User: The target is a CDI immunity protein domain-containing protein from Gammaproteobacteria: MKIEDLAFIASKSNNMERDITEYCEQYLCTPPECLNQLTLHVAENYHTGKYSYEFSDEVVNLVFGHMTDDFILDHTVGNTLPEPAFSIYLAFDSGEYQRRSDADTVCPIKKYTDPEIALILEEYKGT

The starting design is a 66-residue minibinder: MTKAEKRLQRIINFAYKYLRYRGWSEEKALQLAKELVEPRFYAGKTVAEIVSALLERIGGASEANQ

The predicted pose of the binder on its target:
């Protein structure tokens, strides 16, 4: 199972715990590391235009729901969430709604999501 | 359910599940999750701000069943 297979499963499912577990067994990684790899994969392909906002947002919304599952939290340190998975979720979430302070013609995806995704990818480019 | 209502429910469920993981009762976890999200959501409070408030309550209080 490849990371792009997980992304498609996430976009079509409401629970991917089994698929995360299988991926982790195959690649010998922890569940938080799987979420980090998946969200980075999504962010990279969104940034290049291979993935739409809608597809990317569906994937990271499901990932967000899993971040507070026991099988994820049991592998985190203290009161932390997986990074960069959480920051990537926040970037896509920021594009979901219009702000009252912005003109009606402002696209929240282009104003908020796109710059933040670019910044996150630059930070993780050397990893 | 509207997209805005789905987003709100997603954030409430996140907060609820985290509080439950930290040992809060079902009733108190649900009450606090709604208080942190719903009253603040209208004013454009970001998910990051809501999660920070949640983590502060967990870390600062240390009393999961207060």
């Amino acid at each position: 199972m490849k990371i792009e297979d997980l992304a498609f499963i996430a976009s079509k499912s409401n629970n991917m715990e089994r698929d995360i577990t299988e991926y982790c067994e195959q690649y010998l990684c922890t569940p938080p590391e799987c979420l980090n790899q998946l969200t980075l994969h999504v962010a990279e392909n969104y940034h290049t235009g291979k993935y739409s906002y809608e597809f990317s947002d569906e994937v990271v919304n499901l990932v967000f729901g899993h971040m507070t599952d026991d099988f994820i939290l049991d592998h985190t340190v203290g009161n932390t969430l997986p990074e960069p998975a959480f920051s990537i979720y926040l970037a896509f979430d920021s594009g979901e709604y219009q702000r009252r302070s912005d003109a009606d013609t402002v696209c929240p995806i282009k104003k908020y999501t796109d710059p933040e995704i670019a910044l996150i990818l630059e930070e993780y480019k050397g990893t | 359910m509207t997209k805005a209502e789905k987003r709100l429910q997603r954030i409430i469920n996140f907060a609820y599940k985290y509080l439950r993981y930290r040992g809060w009762s079902e009733e108190k976890a649900l009450q606090l999750a709604k208080e942190l999200v719903e009253p603040r959501f209208y004013a454009g409070k970001t998910v990051a701000e809501i999660v920070s408030a949640l983590l502060e309550r967990i870390g600062g209080a240390s009393e999961a069943n207060q």

Where do they meet?

Advisor: All structures and binding effects here are computed, not measured. The target offers a hydrophobic surface, including F64, L73, L81, F86 and L90, flanked by acidic residues: D69, D70 and D74 in one group, D93 and E96 in another. The binder's first helix lays R7, R10, F14, K17, Y18, Y21 and R22 along it, and its third helix adds V47, A48, V51 and L55.

User: Take that design as the parent sequence. What do the binder swaps R7→L and Y18→Q do?

Advisor: They are predicted to diminish binding sharply, leaving no reliable pose. In the parent, R7 forms salt bridges with the target's D93 and E96, while Y18 rests against its T68 and L73. Leucine lacks the charge and glutamine the ring, so either could be responsible.

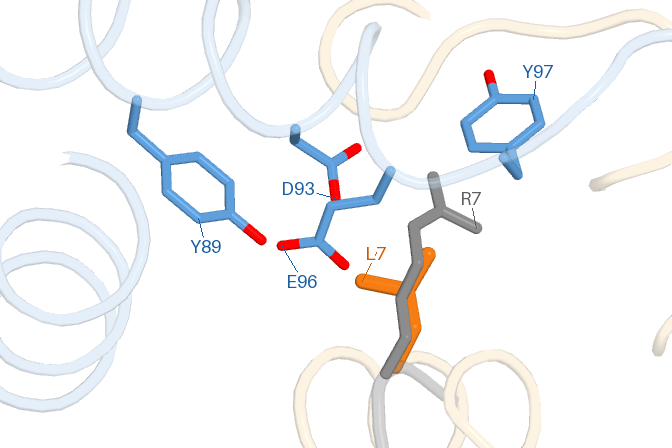
R7→L on the parent's pose near Y89, D93, E96 and Y97, with the old side chain gray, the new one orange and target residues blue. Dashes in these pictures mark polar contacts in a single prediction; the text counts only contacts that most of the models share.

User: What about R10→Q, K17→F and V51→I?

Advisor: This mutant ranks far lower, and its placement is uncertain. The parent's R10 lies against the target's N61 and F64, hydrogen-bonds to Y89 and pairs with D93 and E96. K17 pairs with the target's D69, and V51 touches its F86. Losing both positive charges plausibly matters more than slightly enlarging the valine.

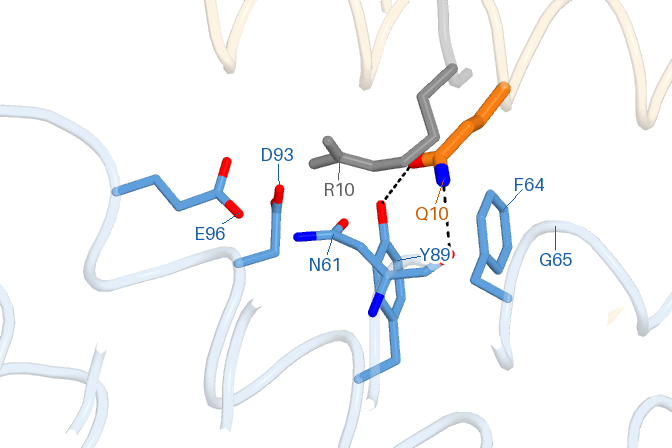
R10→Q beside the target's N61, F64, Y89, D93 and E96.

User: And R7→Y with R10→V?

Advisor: The pair is predicted to be strongly deleterious, with no trustworthy pose. Neither tyrosine nor valine can form a salt bridge, so the target's D93 and E96 would lose both arginine partners.

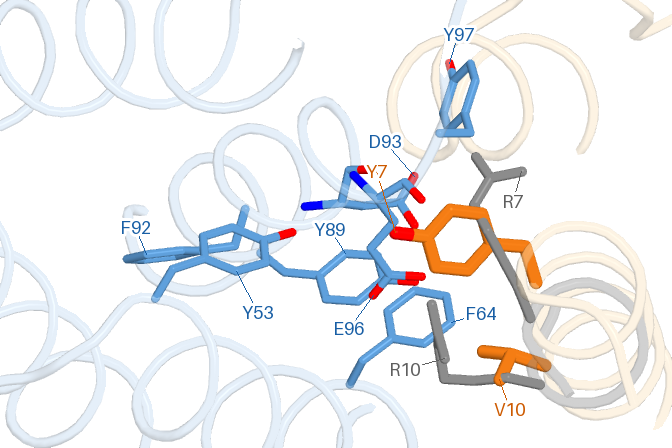
R7→Y and R10→V on the parent's pose, near the target's F64, Y89, D93, E96 and Y97.

User: How does R10→V fare with R22→E and V47→A?

Advisor: It is predicted to bind much worse, and no dependable complex emerges. Besides R10, the swaps alter R22, which hydrogen-bonds to the target's N79, and shrink V47, which covers its F64 and L90. Their effects cannot be separated.

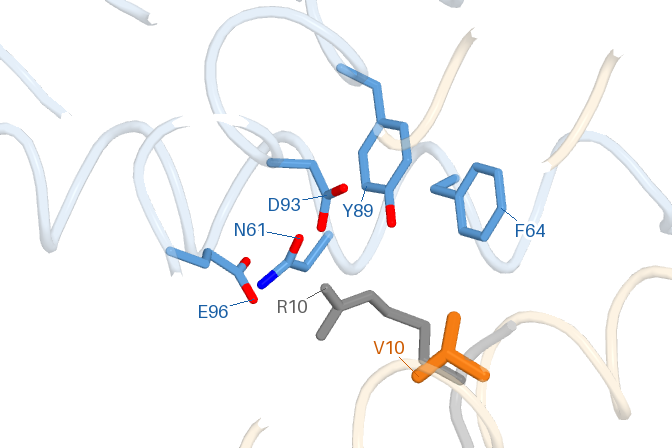
R10→V on the parent's pose, by the target's N61, F64, Y89, D93 and E96.

User: Suppose the swaps are R7→Q, F14→Y and K17→R.

Advisor: They are predicted to weaken binding greatly, leaving the pose in doubt. The parent's F14 nestles among the target's F64, T68 and L81, where an added hydroxyl may be hard to accommodate. Position 17 stays positive, but position 7 loses its charge, which could also explain the result.

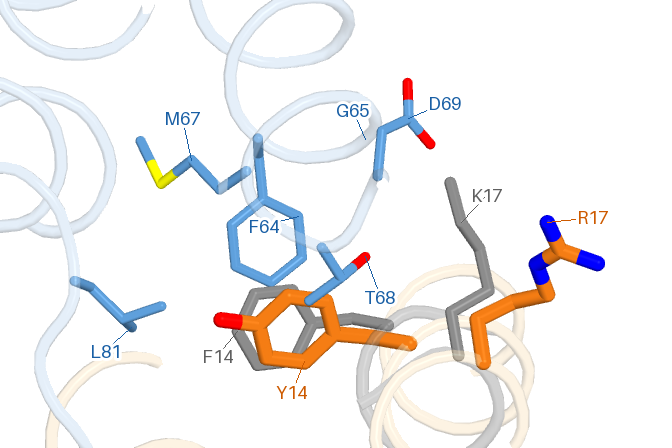
F14→Y and K17→R on the parent's pose, near the target's F64, T68, D69 and L81.

User: What happens with R10→E, Y21→D and Y42→F?

Advisor: The mutant ranks far lower and has no credible pose. R10 faces the target's D93 and E96, while Y21 leans on its D70 and L73 and hydrogen-bonds to D74. Both new acids would meet like charges and probably be repelled. Y42, in the binder's second helix, only grazes the target's R100.

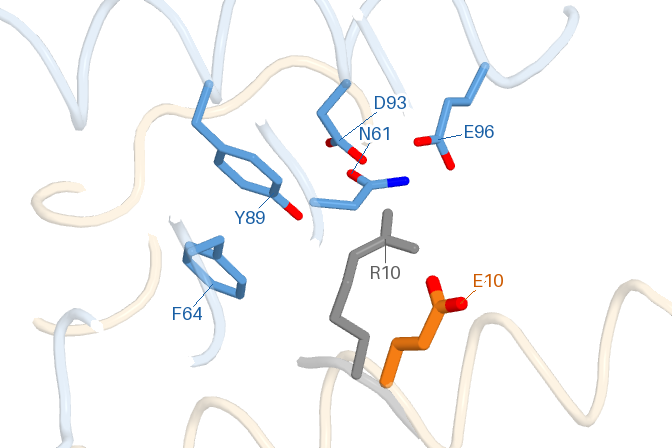
R10→E on the parent's pose, facing the target's F64, Y89, D93 and E96.

User: And R10→Y with I11→V?

Advisor: These are predicted to diminish binding severely, with no convincing placement. The binder's I11 only brushes the target's F64, so suspicion falls mainly on R10, whose salt bridges tyrosine cannot reproduce. An effect of I11→V on the binder's fold remains possible.

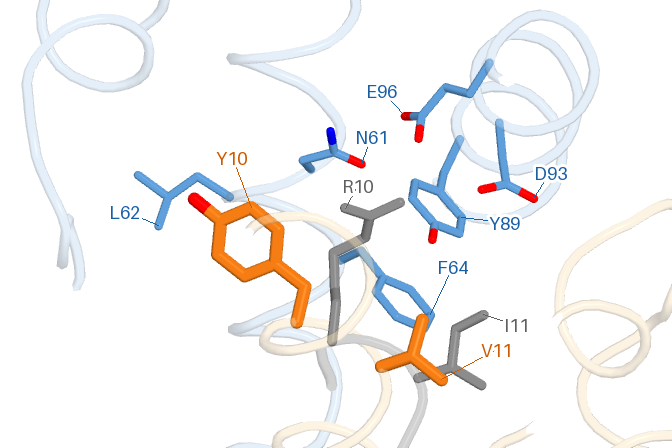
R10→Y and I11→V near the target's N61, F64, Y89, D93 and E96.

User: How about R7→I and Y18→E?

Advisor: The prediction is much worse binding and an unresolved pose. Isoleucine cannot pair with the target's D93 and E96, and glutamate puts a charge where a ring covered its T68 and L73. Both look like chemical mismatches.

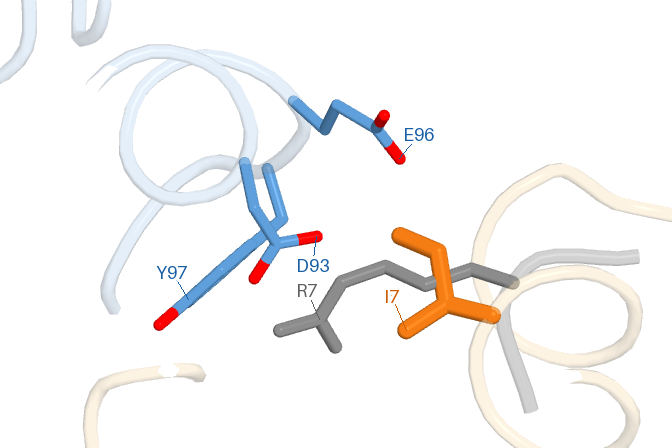
R7→I on the parent's pose, beside the target's D93, E96 and Y97.

User: What do V51→P and L55→F do in the third helix?

Advisor: They are predicted to boost binding greatly, and this mutant becomes the parent sequence. P51 keeps valine's contact with the target's F86 and adds L81. F55 reaches the target's T80 as well as N79, perhaps because a broad ring covers that loop better than leucine.

Elsewhere, F14's backbone gains a hydrogen bond to the target's T68, while R7 loses its salt bridge to E96, K17 fits less closely against D69 and V47 leaves L90. Neither swap can take sole credit.

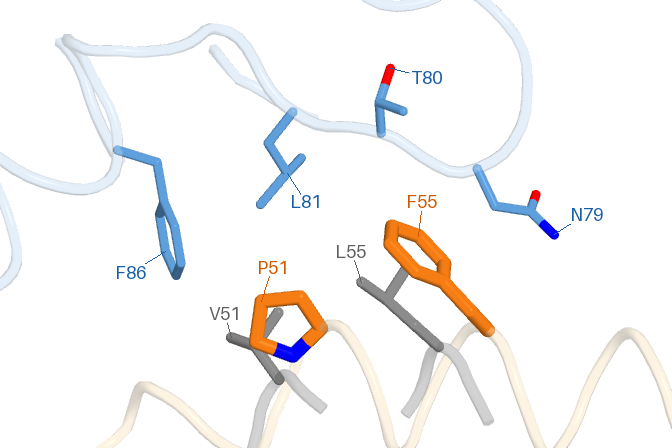
V51→P and L55→F against the target's N79, T80, L81 and F86.

User: From that parent, what about Y18→Q, Y21→H and A43→W?

Advisor: The mutant ranks far lower. Q18 still touches the target's T68 but gives up L73 and the hydrogen bond Y18 makes to N79 in this parent. H21 stays against L73, trading a hydrogen bond to D74 for bonds to D70 and N79. W43 lacks A43's backbone bond to the target's R100.

The binder's V47 gains contacts, but P51 leaves the target's L81 and F86, and F14 loses its backbone bond. The smaller side chains at 18 and 21 may seat the binder less well.

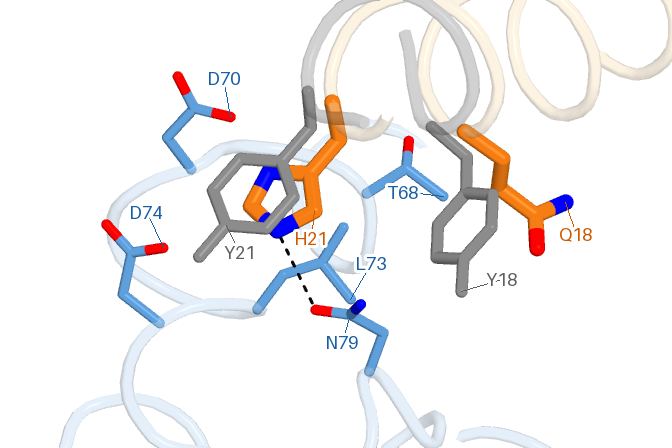
Y18→Q and Y21→H among the target's T68, D70, L73, D74 and N79.

User: And R10→V, Y21→R and T46→N?

Advisor: They are predicted to be highly deleterious, with no reliable pose. Arginine at 21 might suit the target's D70 and D74, but any benefit fails to offset the other changes. The loop residue T46 only skims the target's Y97, making the loss of R10 a likelier cause.

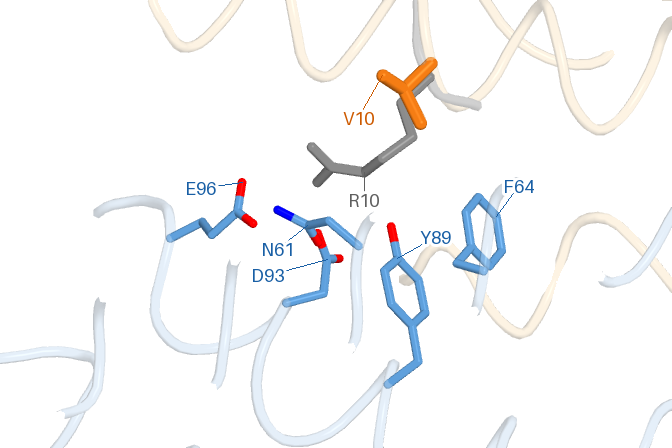
R10→V on the parent's pose, near the target's N61, F64, Y89, D93 and E96.

User: What comes of K28→R, P51→V and I58→M?

Advisor: They are predicted to strengthen binding, and all three carry into the new parent sequence. V51 keeps the target's F86 but loses L81, while the binder's V47 gains F64, F86 and L90. Positions 28 and 58 make no lasting target contact before or after, so contacts do not explain any part they play.

Valine may support the helix better than proline, which lacks a backbone NH. The reversal also suggests that L55→F drove the earlier gain, though it is never tested alone.

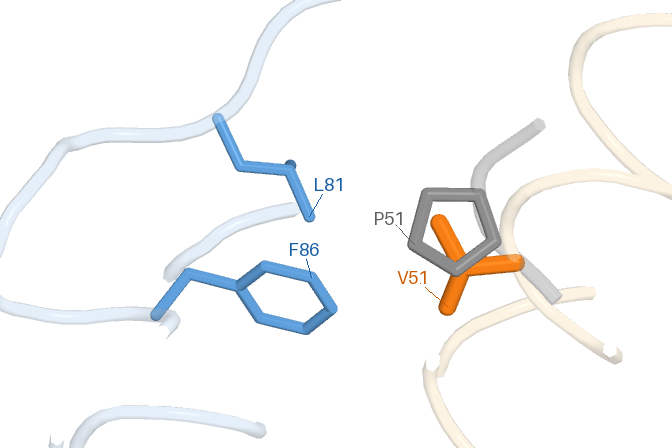
P51→V beside the target's L81 and F86.

User: How do Y21→K, A48→R and F55→M compare with that parent?

Advisor: They are predicted to weaken binding markedly. K21 forms salt bridges with the target's D70 and D74 and still touches L73, and R48 keeps L90 while adding a hydrogen bond to S87. But M55 loses F55's hold on the target's N79, T80 and L81, including a backbone bond to N79.

The binder's Y18 also loses L73 and N79, and F14 its bond to T68. Exposed salt bridges apparently cannot repay the lost aromatic packing.

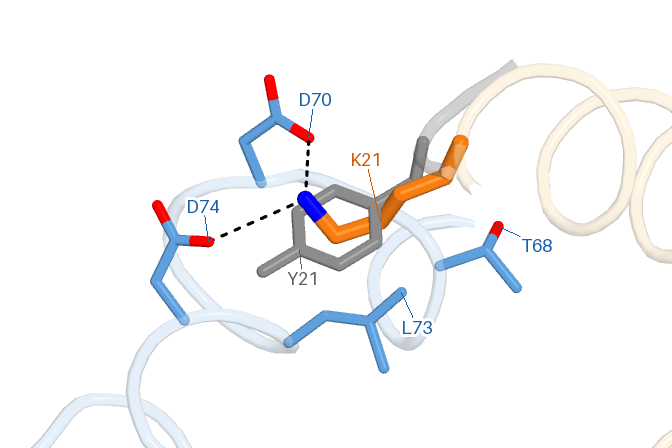
Y21→K near the target's T68, D70, L73 and D74.

User: What about R10→H, F14→Q and R22→L?

Advisor: This mutant is predicted to bind far worse and cannot be placed with confidence. Histidine is shorter than R10 and mostly uncharged, glutamine brings polarity to the target's F64 and L81, and leucine cannot make R22's hydrogen bond to N79. Any of these could contribute.

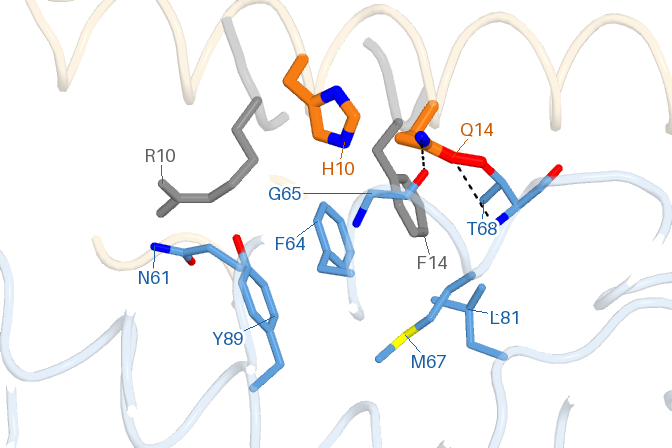
R10→H and F14→Q near the target's N61, F64, T68, L81 and Y89.

User: And R7→N with R10→I?

Advisor: The pair ranks far lower, without a dependable pose. Whether polar or hydrophobic, neutral replacements seem unable to stand in for the arginines at the target's D93 and E96.

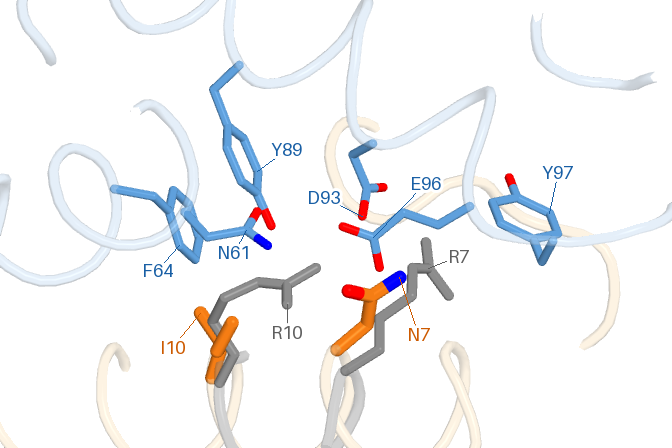
R7→N and R10→I on the parent's pose, by the target's F64, Y89, D93, E96 and Y97.

User: What do R7→H and F14→A do?

Advisor: They are predicted to diminish binding substantially. H7 touches and hydrogen-bonds to the target's D93, but loses the salt bridge and the reach to E96 and Y97. A14 retains F64 and the backbone bond to T68, yet no longer fills the space against T68 and L81. Both side chains are probably too small.

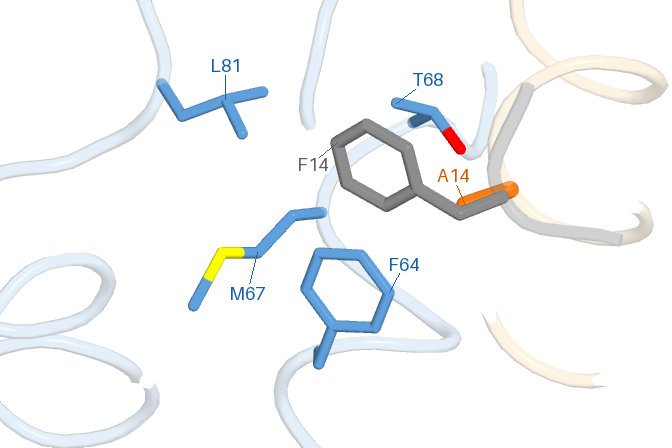
F14→A beside the target's F64, M67, T68 and L81.

User: How about R7→Q, K17→E and Y18→F?

Advisor: The mutant ranks far lower and adopts a different pose. Q7 moves to the target's T80, L81, E83 and F86, E17 merely grazes Y97 and R99, and F18 makes no stable contact. The parent's K17 pairs with the target's D69 and hydrogen-bonds to the G65 backbone, so reversing its charge may help dislodge the helix.

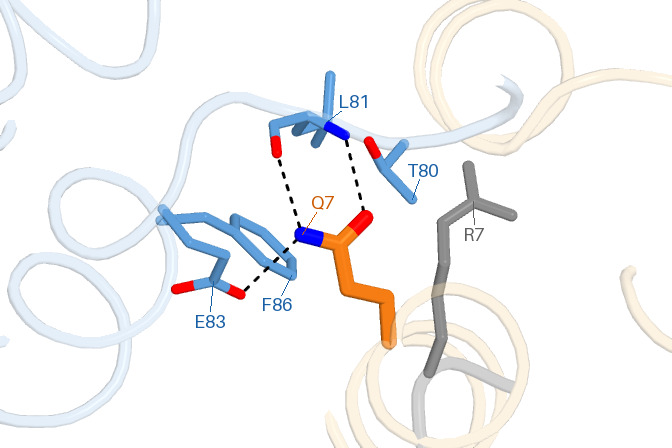
R7→Q with the parent laid onto the new pose, near the target's T80, L81, E83 and F86.

User: And K17→R with Y18→M?

Advisor: Together they are predicted to be roughly neutral, so the parent sequence stays. R17 keeps the salt bridge to the target's D69 and hydrogen-bonds to T68 instead of G65. M18 still covers T68 and L73, though the bond to N79 goes, as does F14's backbone bond. Preserving charge at 17 and hydrophobic bulk at 18 seems sufficient.

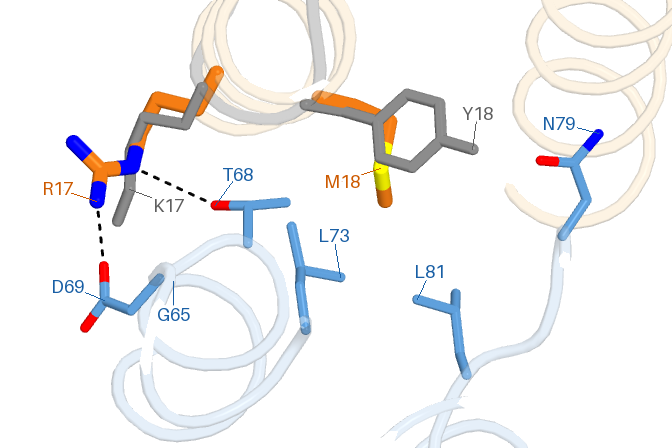
K17→R and Y18→M near the target's G65, T68, D69, L73 and N79.

User: Which design comes out best overall?

Advisor: The one carrying K28→R, L55→F and I58→M, which is predicted to bind far better than the start, with a confidently modelled interface: MTKAEKRLQRIINFAYKYLRYRGWSEERALQLAKELVEPRFYAGKTVAEIVSALFERMGGASEANQ

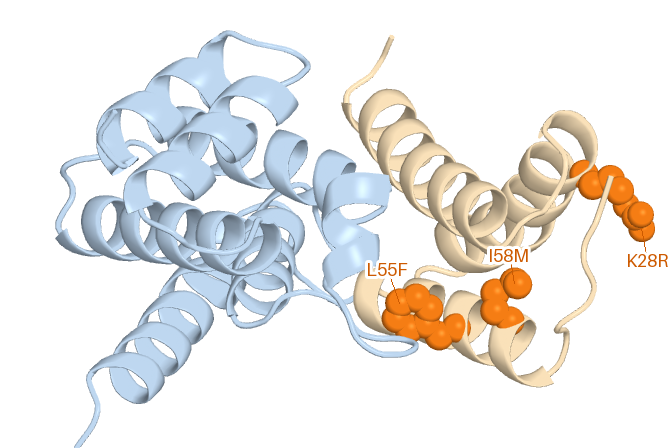
The final complex, with the target pale blue, the binder pale orange and side chains that differ from the start as orange spheres.

User: What does this target want from a binder?

Advisor: The predictions favor arginines at binder positions 7 and 10, facing the target's D93 and E96, and lysine or arginine at 17 for D69. Between these, they favor phenylalanine at 14 against the target's F64, T68 and L81. Position 18 suits tyrosine or methionine over T68 and L73, and 21 suits tyrosine beside D70, L73 and D74.

On the binder's third helix, they favor valines at 47 and 51 against the hydrophobic surface around the target's F86, and phenylalanine at 55 on its N79 to L81 loop.

They argue against neutralizing R7 or R10, placing acids opposite the target's acids, shrinking F14 or making it polar, and trading aromatic packing for extra salt bridges. Since every mutant combines swaps, each preference at a single position remains an inference.